The target was a transcriptional regulator.

Target sequence: MTEKSYAEMTEQELREEIARLKEKARKAEQLGIVNEYAVYERKATMAAAYLIDPGTIVKGELYRIDGAPGEFFKVEYLKGRFAWGYRLGGERFEEALPISILLPMKAGK

Starting nanobody, numbered sequentially along the chain: QLQLVESGGGLVQAGGSMRLSCAASRNTAALVVGWHRQAPGKQRELVAKISNGGTNYADSVKGRFTISRDNTKNTVYLQMNSLKVEDTAVYYCAAQPEFRDYRYWGQGTQVTVSS

This is the structural model for those sequences.
Amino acid sequence: MTEKSYAEMTEQELREEIARLKEKARKAEQLGIVNEYAVYERKATMAAAYLIDPGTIVKGELYRIDGAPGEFFKVEYLKGRFAWGYRLGGERFEEALPISILLPMKAGK
Amino acid sequence: QLQLVESGGGLVQAGGSMRLSCAASRNTAALVVGWHRQAPGKQRELVAKISNGGTNYADSVKGRFTISRDNTKNTVYLQMNSLKVEDTAVYYCAAQPEFRDYRYWGQGTQVTVSS
């Protein structure tokens, strides 16, 4: 099976794909199928990253993490649709997060 | 829905090796699985994690610990080499969807490193 990559999709195609994936995730969650839920949630998160201009993510800035209240992520650099950095408040663990789950610290600018 | 059971802990002399196992009741191939540890009087800390994107380690264990996954057995391993007294802790396995902060936890297994 071949599918259009997220990079090749229009905004409308991405939004439709995200909705489809979220519906599949909801069904998997209802059935308690944790692995399938995780697959669909990850795919939806990745697709959503293509709706965001990476240029809006600022190197060196702190972001909140969608789905992890109270945690903050320090961005060190970007690669594609991922921000590389680390979470504050513990031993340093470098990791990559999709830019779609980074939330600004401040309302507006 | 997802149950995790740790095994393989026990008493070991400093400099020794030990392998921990985390057996899952269901397929975890798409989940992030991590090993955490808690020494008496200390906060629980992430030690190692494995995801589709690879493996990550706390600085205190890099080069000594290796996390691996066997998806045919729904099991994640933590190989611990060159053990130190400060590695003494209860080790917990946790699994979560990637990029989310809710976790399924095991009951823990005690690792005691003696000098």
């Amino acid at each position: 099976m071949t599918e259009k990559s997220y990079a090749e999709m229009t905004e409308q195609e991405l939004r439709e794909e995200i909705a489809r994936l979220k519906e599949k995730a909801r069904k998997a969650e209802q059935l308690g199928i944790v692995n399938e839920y995780a697959v669909y949630e990850r795919k939806a998160t990745m697709a959503a990253a293509y709706l965001i201009d990476p240029g809006t993510i600022v190197k060196g800035e702190l972001y909140r993490i969608d789905g992890a209240p109270g945690e903050f992520f320090k961005v060190e650099y970007l690669k594609g649709r991922f921000a590389w950095g680390y979470r504050l408040g513990g031993e340093r663990f470098e990791e990559a997060l999709p830019i779609s789950i980074l939330l600004p610290m401040k309302a507006g600018k | 829905q997802l149950q995790l059971v740790e095994s393989g802990g026990g008493l070991v002399q400093a400099g020794g090796s030990m392998r921990l196992s985390c057996a899952a009741s269901r397929n975890t191939a798409a989940l992030v699985v991590g090993w955490h540890r808690q020494a008496p009087g200390k906060q629980r800390e992430l030690v190692a994690k494995i995801s589709n994107g690879g493996t990550n380690y706390a600085d205190s264990v890099k080069g000594r610990f290796t996390i691996s996954r066997d998806n045919t057995k729904n099991t994640v391993y933590l190989q611990m080499n060159s053990l130190k007294v400060e590695d003494t802790a209860v080790y917990y396995c946790a699994a979560q969807p990637e990029f989310r902060d809710y976790r399924y936890w095991g009951q823990g297994t005690q690792v005691t490193v003696s000098s």

All structures and outcomes described here were predicted by computation, and none was measured in an experiment.

## Mutant 1: K49L and F99I

In the starting binder, the first parent sequence, Lys49 of CDR2 touched target Phe93 and formed a salt bridge with Glu95. Phe99 of CDR3 lay against target Thr45, Leu97, Pro98 and Ile101. Together, K49L and F99I were predicted to impair binding severely. The mutant could not be placed reliably, perhaps through loss of the charge pair, the aromatic ring or both.

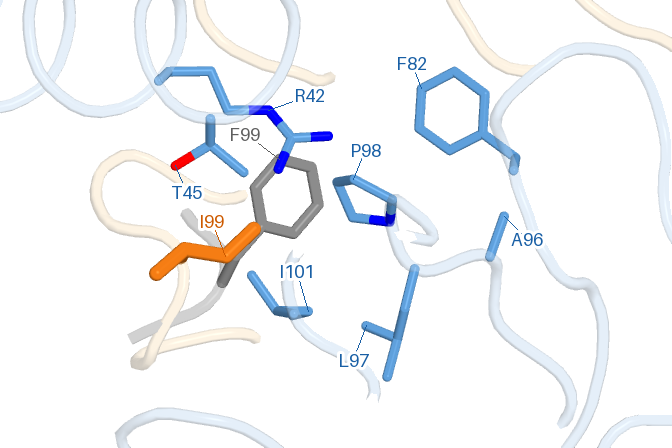
F99I near target Thr45, Leu97, Pro98 and Ile101, with the old side chain gray, the new one orange and target residues blue. Dashes in these pictures mark polar contacts in a single prediction; the discussion ignores those that don't recur across predictions.

## Mutant 2: F99V

F99V changed only the ring that met target Thr45, Leu97, Pro98 and Ile101. Predicted binding was again greatly impaired, and no dependable complex emerged. Valine is hydrophobic too, but was probably too small to span this patch.

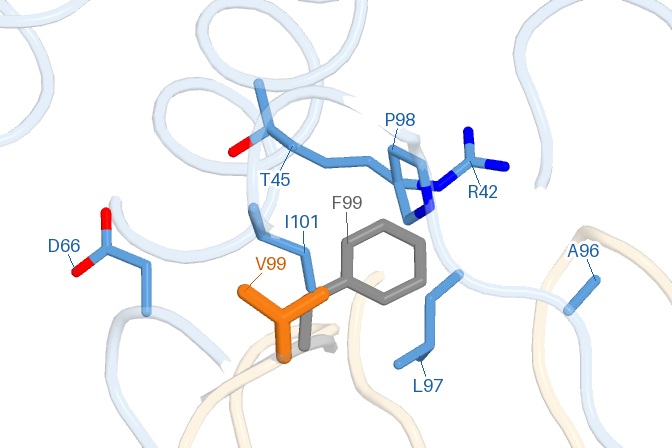
F99V beside target Thr45, Leu97, Pro98 and Ile101.

## Mutant 3: L31H and Y102R

Binder Leu31, in CDR1, rested on Val34 and Ala38 of a target helix, while Tyr102, in CDR3, met target Tyr37. Introducing L31H and Y102R was predicted to impair binding sharply. The binder's position became uncertain. More polar side chains may have suited this largely hydrophobic surface poorly, although neither replacement was tested alone.

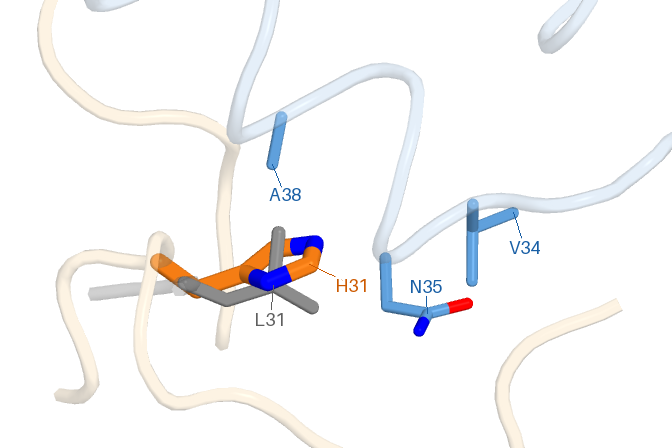
L31H near target Val34, Asn35 and Ala38.

## Mutant 4: Y104H

Y104H replaced a CDR3 tyrosine that leaned on target Val34. It was predicted to impair binding. Histidine only grazed the valine, suggesting that its smaller, more polar ring covered that side chain less well.

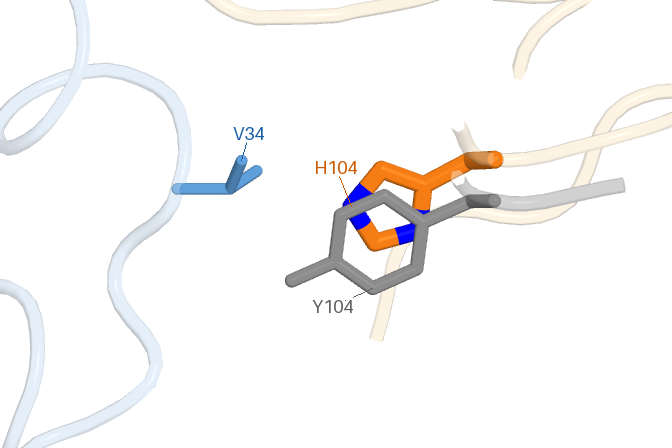
Y104H beside target Val34.

## Mutant 5: L31M

L31M put a flexible methionine where leucine had touched target Val34 and Ala38. Predicted binding was essentially unchanged, and the parent sequence was retained. Met31 kept the Val34 contact but not the one with Ala38, while binder Ser60 gained a hydrogen bond to target Glu91. A hydrophobic residue of similar size was apparently tolerated.

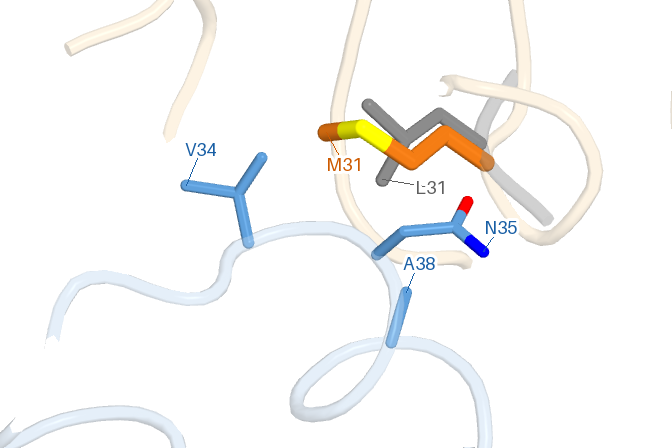
L31M with target Val34, Asn35 and Ala38.

## Mutant 6: N27R and P97V

Asn27 of CDR1 contacted target Asn35, and Pro97 of CDR3 sat against target Tyr37 and Ala38. The combination of N27R and P97V was predicted to improve binding and became the parent sequence. Both new residues kept the old partners, and binder Arg100 gained contact with target Gly67. These contacts did not reveal which replacement helped.

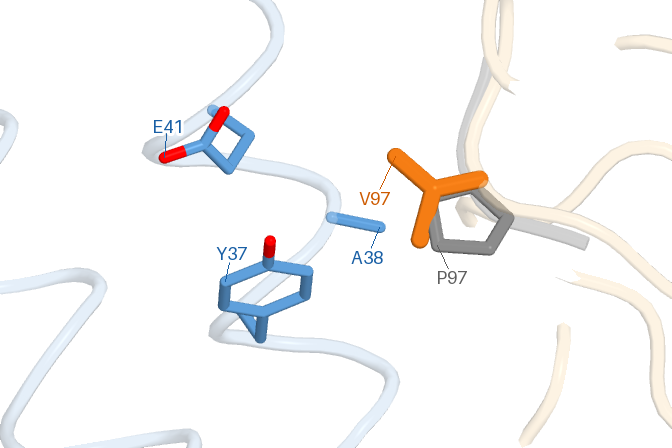
P97V near target Tyr37, Ala38 and Glu41.

## Mutant 7: R27L

R27L exchanged the new arginine, which lay against target Asn35, for leucine. The prediction was a large impairment of binding, with no trustworthy placement of the binder. Since asparagine and arginine had both been accommodated, this position may have favored a polar side chain beside the target's amide.

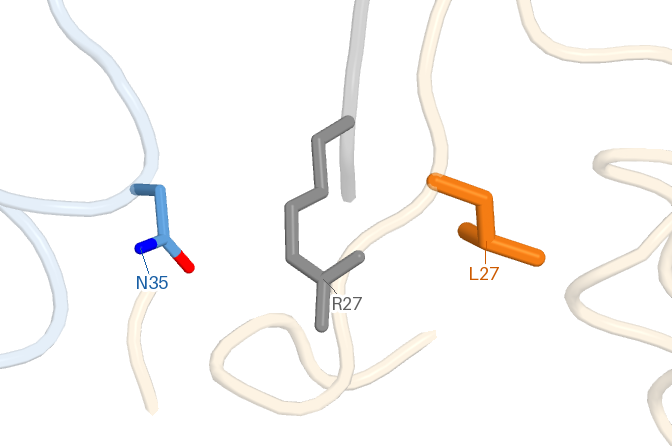
R27L beside target Asn35.

## Mutant 8: R27F and A29K

Binder Arg27 touched target Asn35, and Ala29 hydrogen-bonded to the same residue through its backbone. R27F with A29K was predicted to impair binding. Neither new residue held a consistent target contact. Binder Ala30 lost its backbone bond to Asn35 and instead met target Ala38 and Val39, while binder Arg26 reached Asn35. CDR1 seemed to have shifted at the cost of its hydrogen bonds.

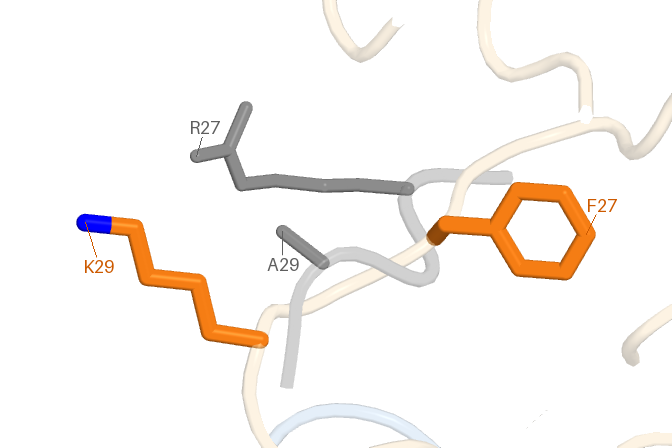
R27F and A29K, with the old binder laid onto the new pose and no target residue close enough to draw.

## Mutant 9: L31N

L31N replaced the leucine on target Val34 and Ala38 with a polar residue of similar shape. This alone was predicted to impair binding drastically, leaving no credible complex. Given the tolerance for methionine, hydrophobic character was probably what the position needed.

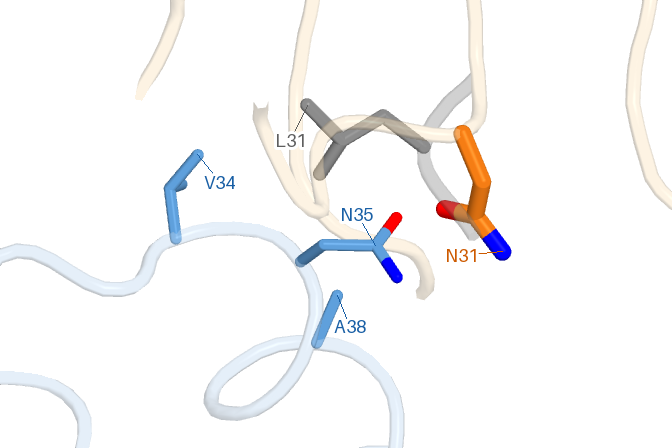
L31N, laid onto the earlier design's pose, near target Val34, Asn35 and Ala38.

## Mutant 10: D101H

Asp101 of CDR3 touched Ala68 in a target loop and shared a backbone-to-backbone hydrogen bond with target Gly67. D101H improved predicted binding and was carried forward. Histidine also bonded to the Gly67 backbone and touched Ala68. With such similar contacts, the benefit may have come from removing a negative charge near target Glu71.

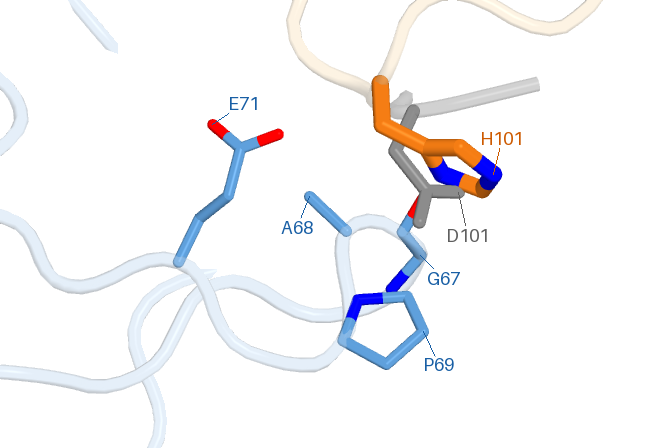
D101H beside target Gly67, Ala68, Pro69 and Glu71.

## Mutant 11: T28M

T28M lengthened a CDR1 residue that only brushed target Asn35. Binding was predicted to improve, and this mutant became the parent sequence. Methionine's own contact remained marginal, but binder Arg26 gained a hydrogen bond to the backbone of target Gly32. The effect may therefore have been indirect, through the positioning of the loop.

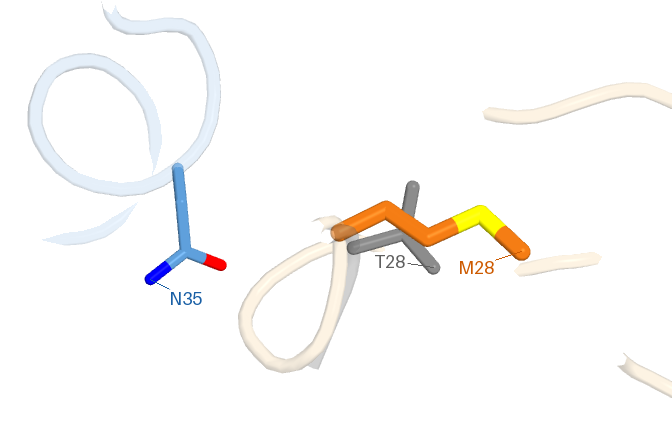
T28M near target Asn35.

## Mutant 12: L31F and A58D

Binder Leu31 covered target Val34 and Ala38, and Ala58 of CDR2 touched target Phe93. L31F and A58D together were predicted to impair binding heavily. Those contacts survived, but framework residues Asp59 and Ser60 lost their backbone hydrogen bonds to target Glu91. The added aspartate may have repelled this acidic loop, though the bulkier phenylalanine could also have displaced the binder.

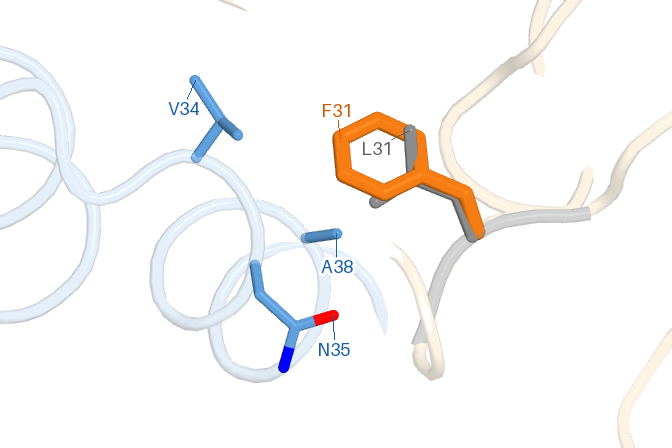
L31F with target Val34, Asn35 and Ala38.

## Mutant 13: R26Y

R26Y removed the CDR1 arginine that bonded to the backbone of target Gly32. Impaired binding was predicted. Tyrosine found no lasting partner, plausibly because its rigid ring could not present a hydrogen-bond donor where the flexible arginine had.

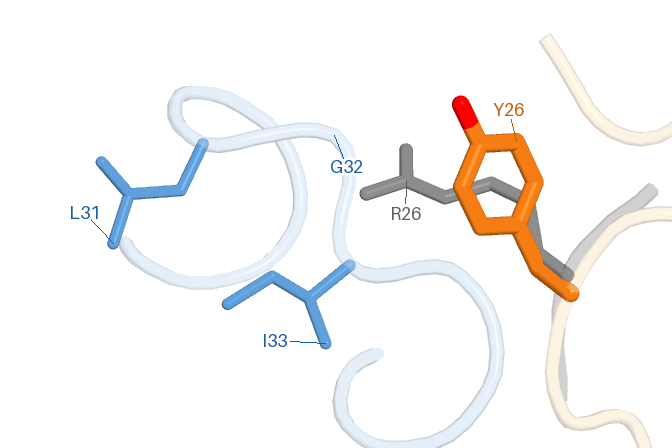
R26Y near target Leu31, Gly32 and Ile33.

## Mutant 14: H101P

Binder His101 bonded to the backbone of target Gly67 and touched Ala68. H101P was predicted to impair binding. Proline contacted both residues without the hydrogen bond, and the bonds from binder Arg26 to target Gly32 and from binder Phe99 to target Arg87 also disappeared. Proline donates no hydrogen bond and restricts the backbone, either of which could have mattered.

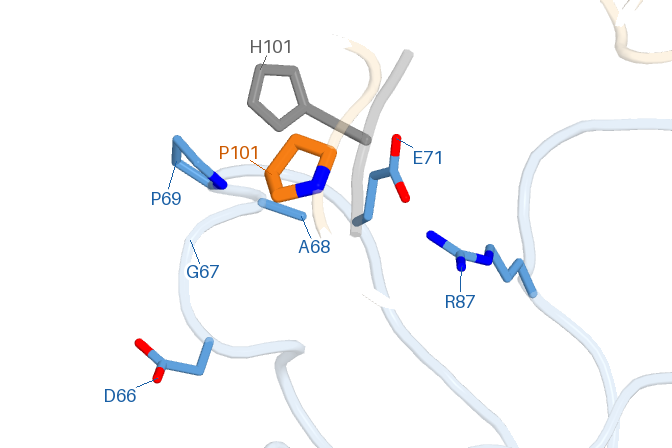
H101P near target Gly67, Ala68 and Arg87.

## Mutant 15: V97P and R100G

V97P restored the starting proline where valine had touched target Tyr37 and Ala38. R100G removed a CDR3 arginine whose contacts included salt bridges with target Glu41 and Asp66 and a hydrogen bond to Thr45. The pair was predicted to improve binding, and both entered the parent sequence.

Gly100 retained only a backbone bond to target Arg87. The backbones of binder Gln96 and Pro97 now bonded to target Arg42, while binder Glu98 traded its salt bridge with Arg42 for a hydrogen bond to target Tyr37. Rigid proline and flexible glycine may together have let CDR3 settle into a shape worth more than the lost charge pairs.

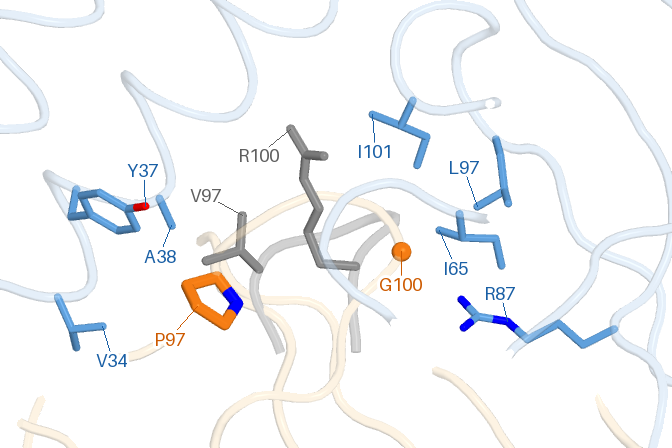
R100G and V97P with target Tyr37, Ala38, Ile65 and Arg87.

## Mutant 16: R103P

Arg103 of CDR3 formed a salt bridge with target Glu29. With R103P, predicted binding was impaired. Proline made no persistent target contact, and binder Glu98 came close to the similarly charged target Glu41. The lost bridge and an altered loop shape were both plausible causes.

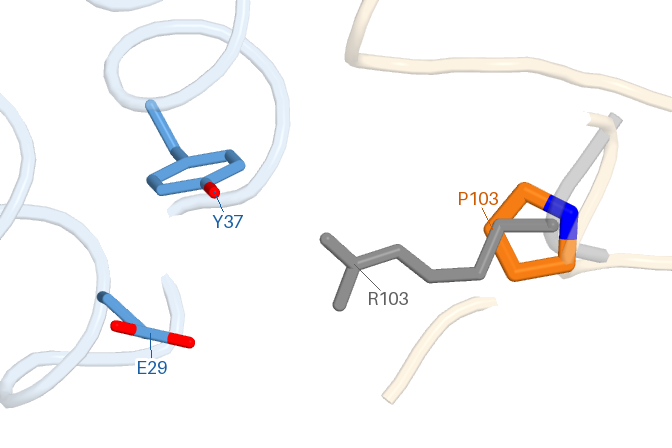
R103P near target Glu29 and Tyr37.

## Mutant 17: G100Y

G100Y added a large ring where glycine had bonded to target Arg87 through its backbone. The replacement was predicted to impair binding. Tyrosine kept that bond and touched target Gly67, while binder His101 no longer nestled against that glycine. The contacts gave no clear explanation, though glycine's backbone freedom may have been useful.

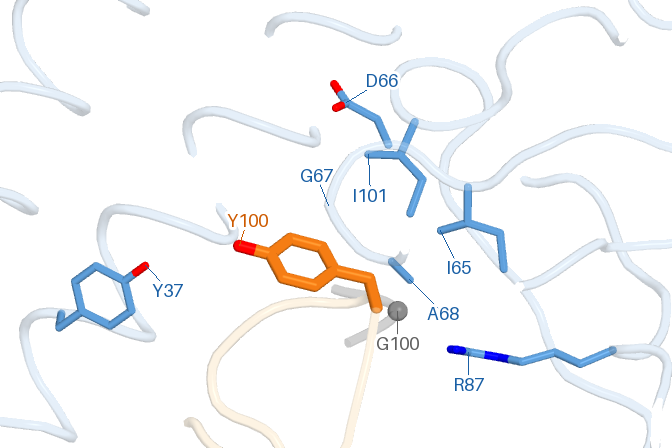
G100Y beside target Asp66, Gly67, Ala68 and Arg87.

## Mutant 18: P97D and F99M

Binder Pro97 touched target Tyr37 and made a backbone bond to Arg42, while binder Phe99 lay against target Arg42, Thr45, Met46 and Pro98. P97D with F99M was predicted to impair binding profoundly. No reliable arrangement was obtained. Losing the ring, placing a negative charge against the helix, or both could have been responsible.

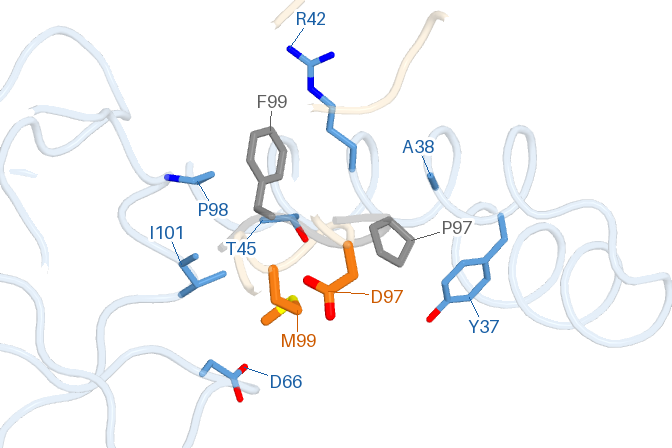
F99M and P97D near target Tyr37, Arg42, Thr45 and Pro98.

## What the predictions favored

Mutant 15 was the best design overall, with predicted binding greatly improved over the start. It carried N27R, T28M, R100G and D101H.

Final sequence: QLQLVESGGGLVQAGGSMRLSCAASRRMAALVVGWHRQAPGKQRELVAKISNGGTNYADSVKGRFTISRDNTKNTVYLQMNSLKVEDTAVYYCAAQPEFGHYRYWGQGTQVTVSS

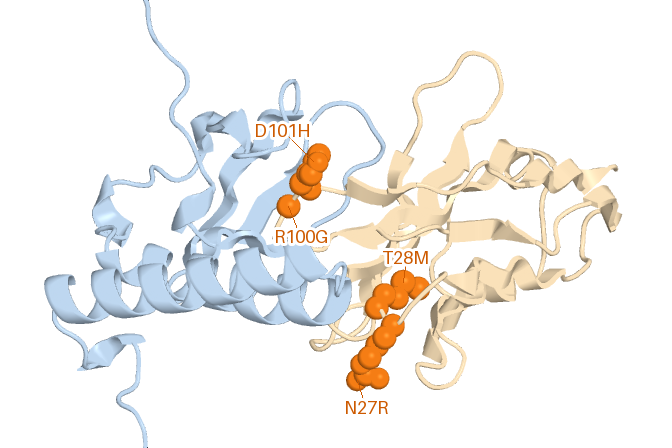
The whole final complex, with the target pale blue, the binder pale orange and side chains that differ from the start as orange spheres.

The predictions favored hydrophobic cover for the target's helical surface: leucine or methionine at binder position 31 and tyrosine at 104 against target Val34, and phenylalanine at 99 between target Thr45 and Pro98. Around these, they favored arginines at binder positions 26, 27 and 103, facing target Gly32, Asn35 and Glu29 respectively, along with methionine at 28. CDR3 fared best with Pro97 and Gly100 together, their backbones bonded to target Arg42 and Arg87, and with His101 bonded to target Gly67. The best design also kept binder Lys49 paired with target Glu95, and binder Asp59 and Ser60 bonded to target Glu91.

The binder replacements to avoid were a small aliphatic residue at 99, a polar one at 31, leucine at 27, histidine at 104, tyrosine at 26 or 100, and proline at 101 or 103. Added negative charge at 58 or 97 was also suspect, although each was tested only alongside another replacement.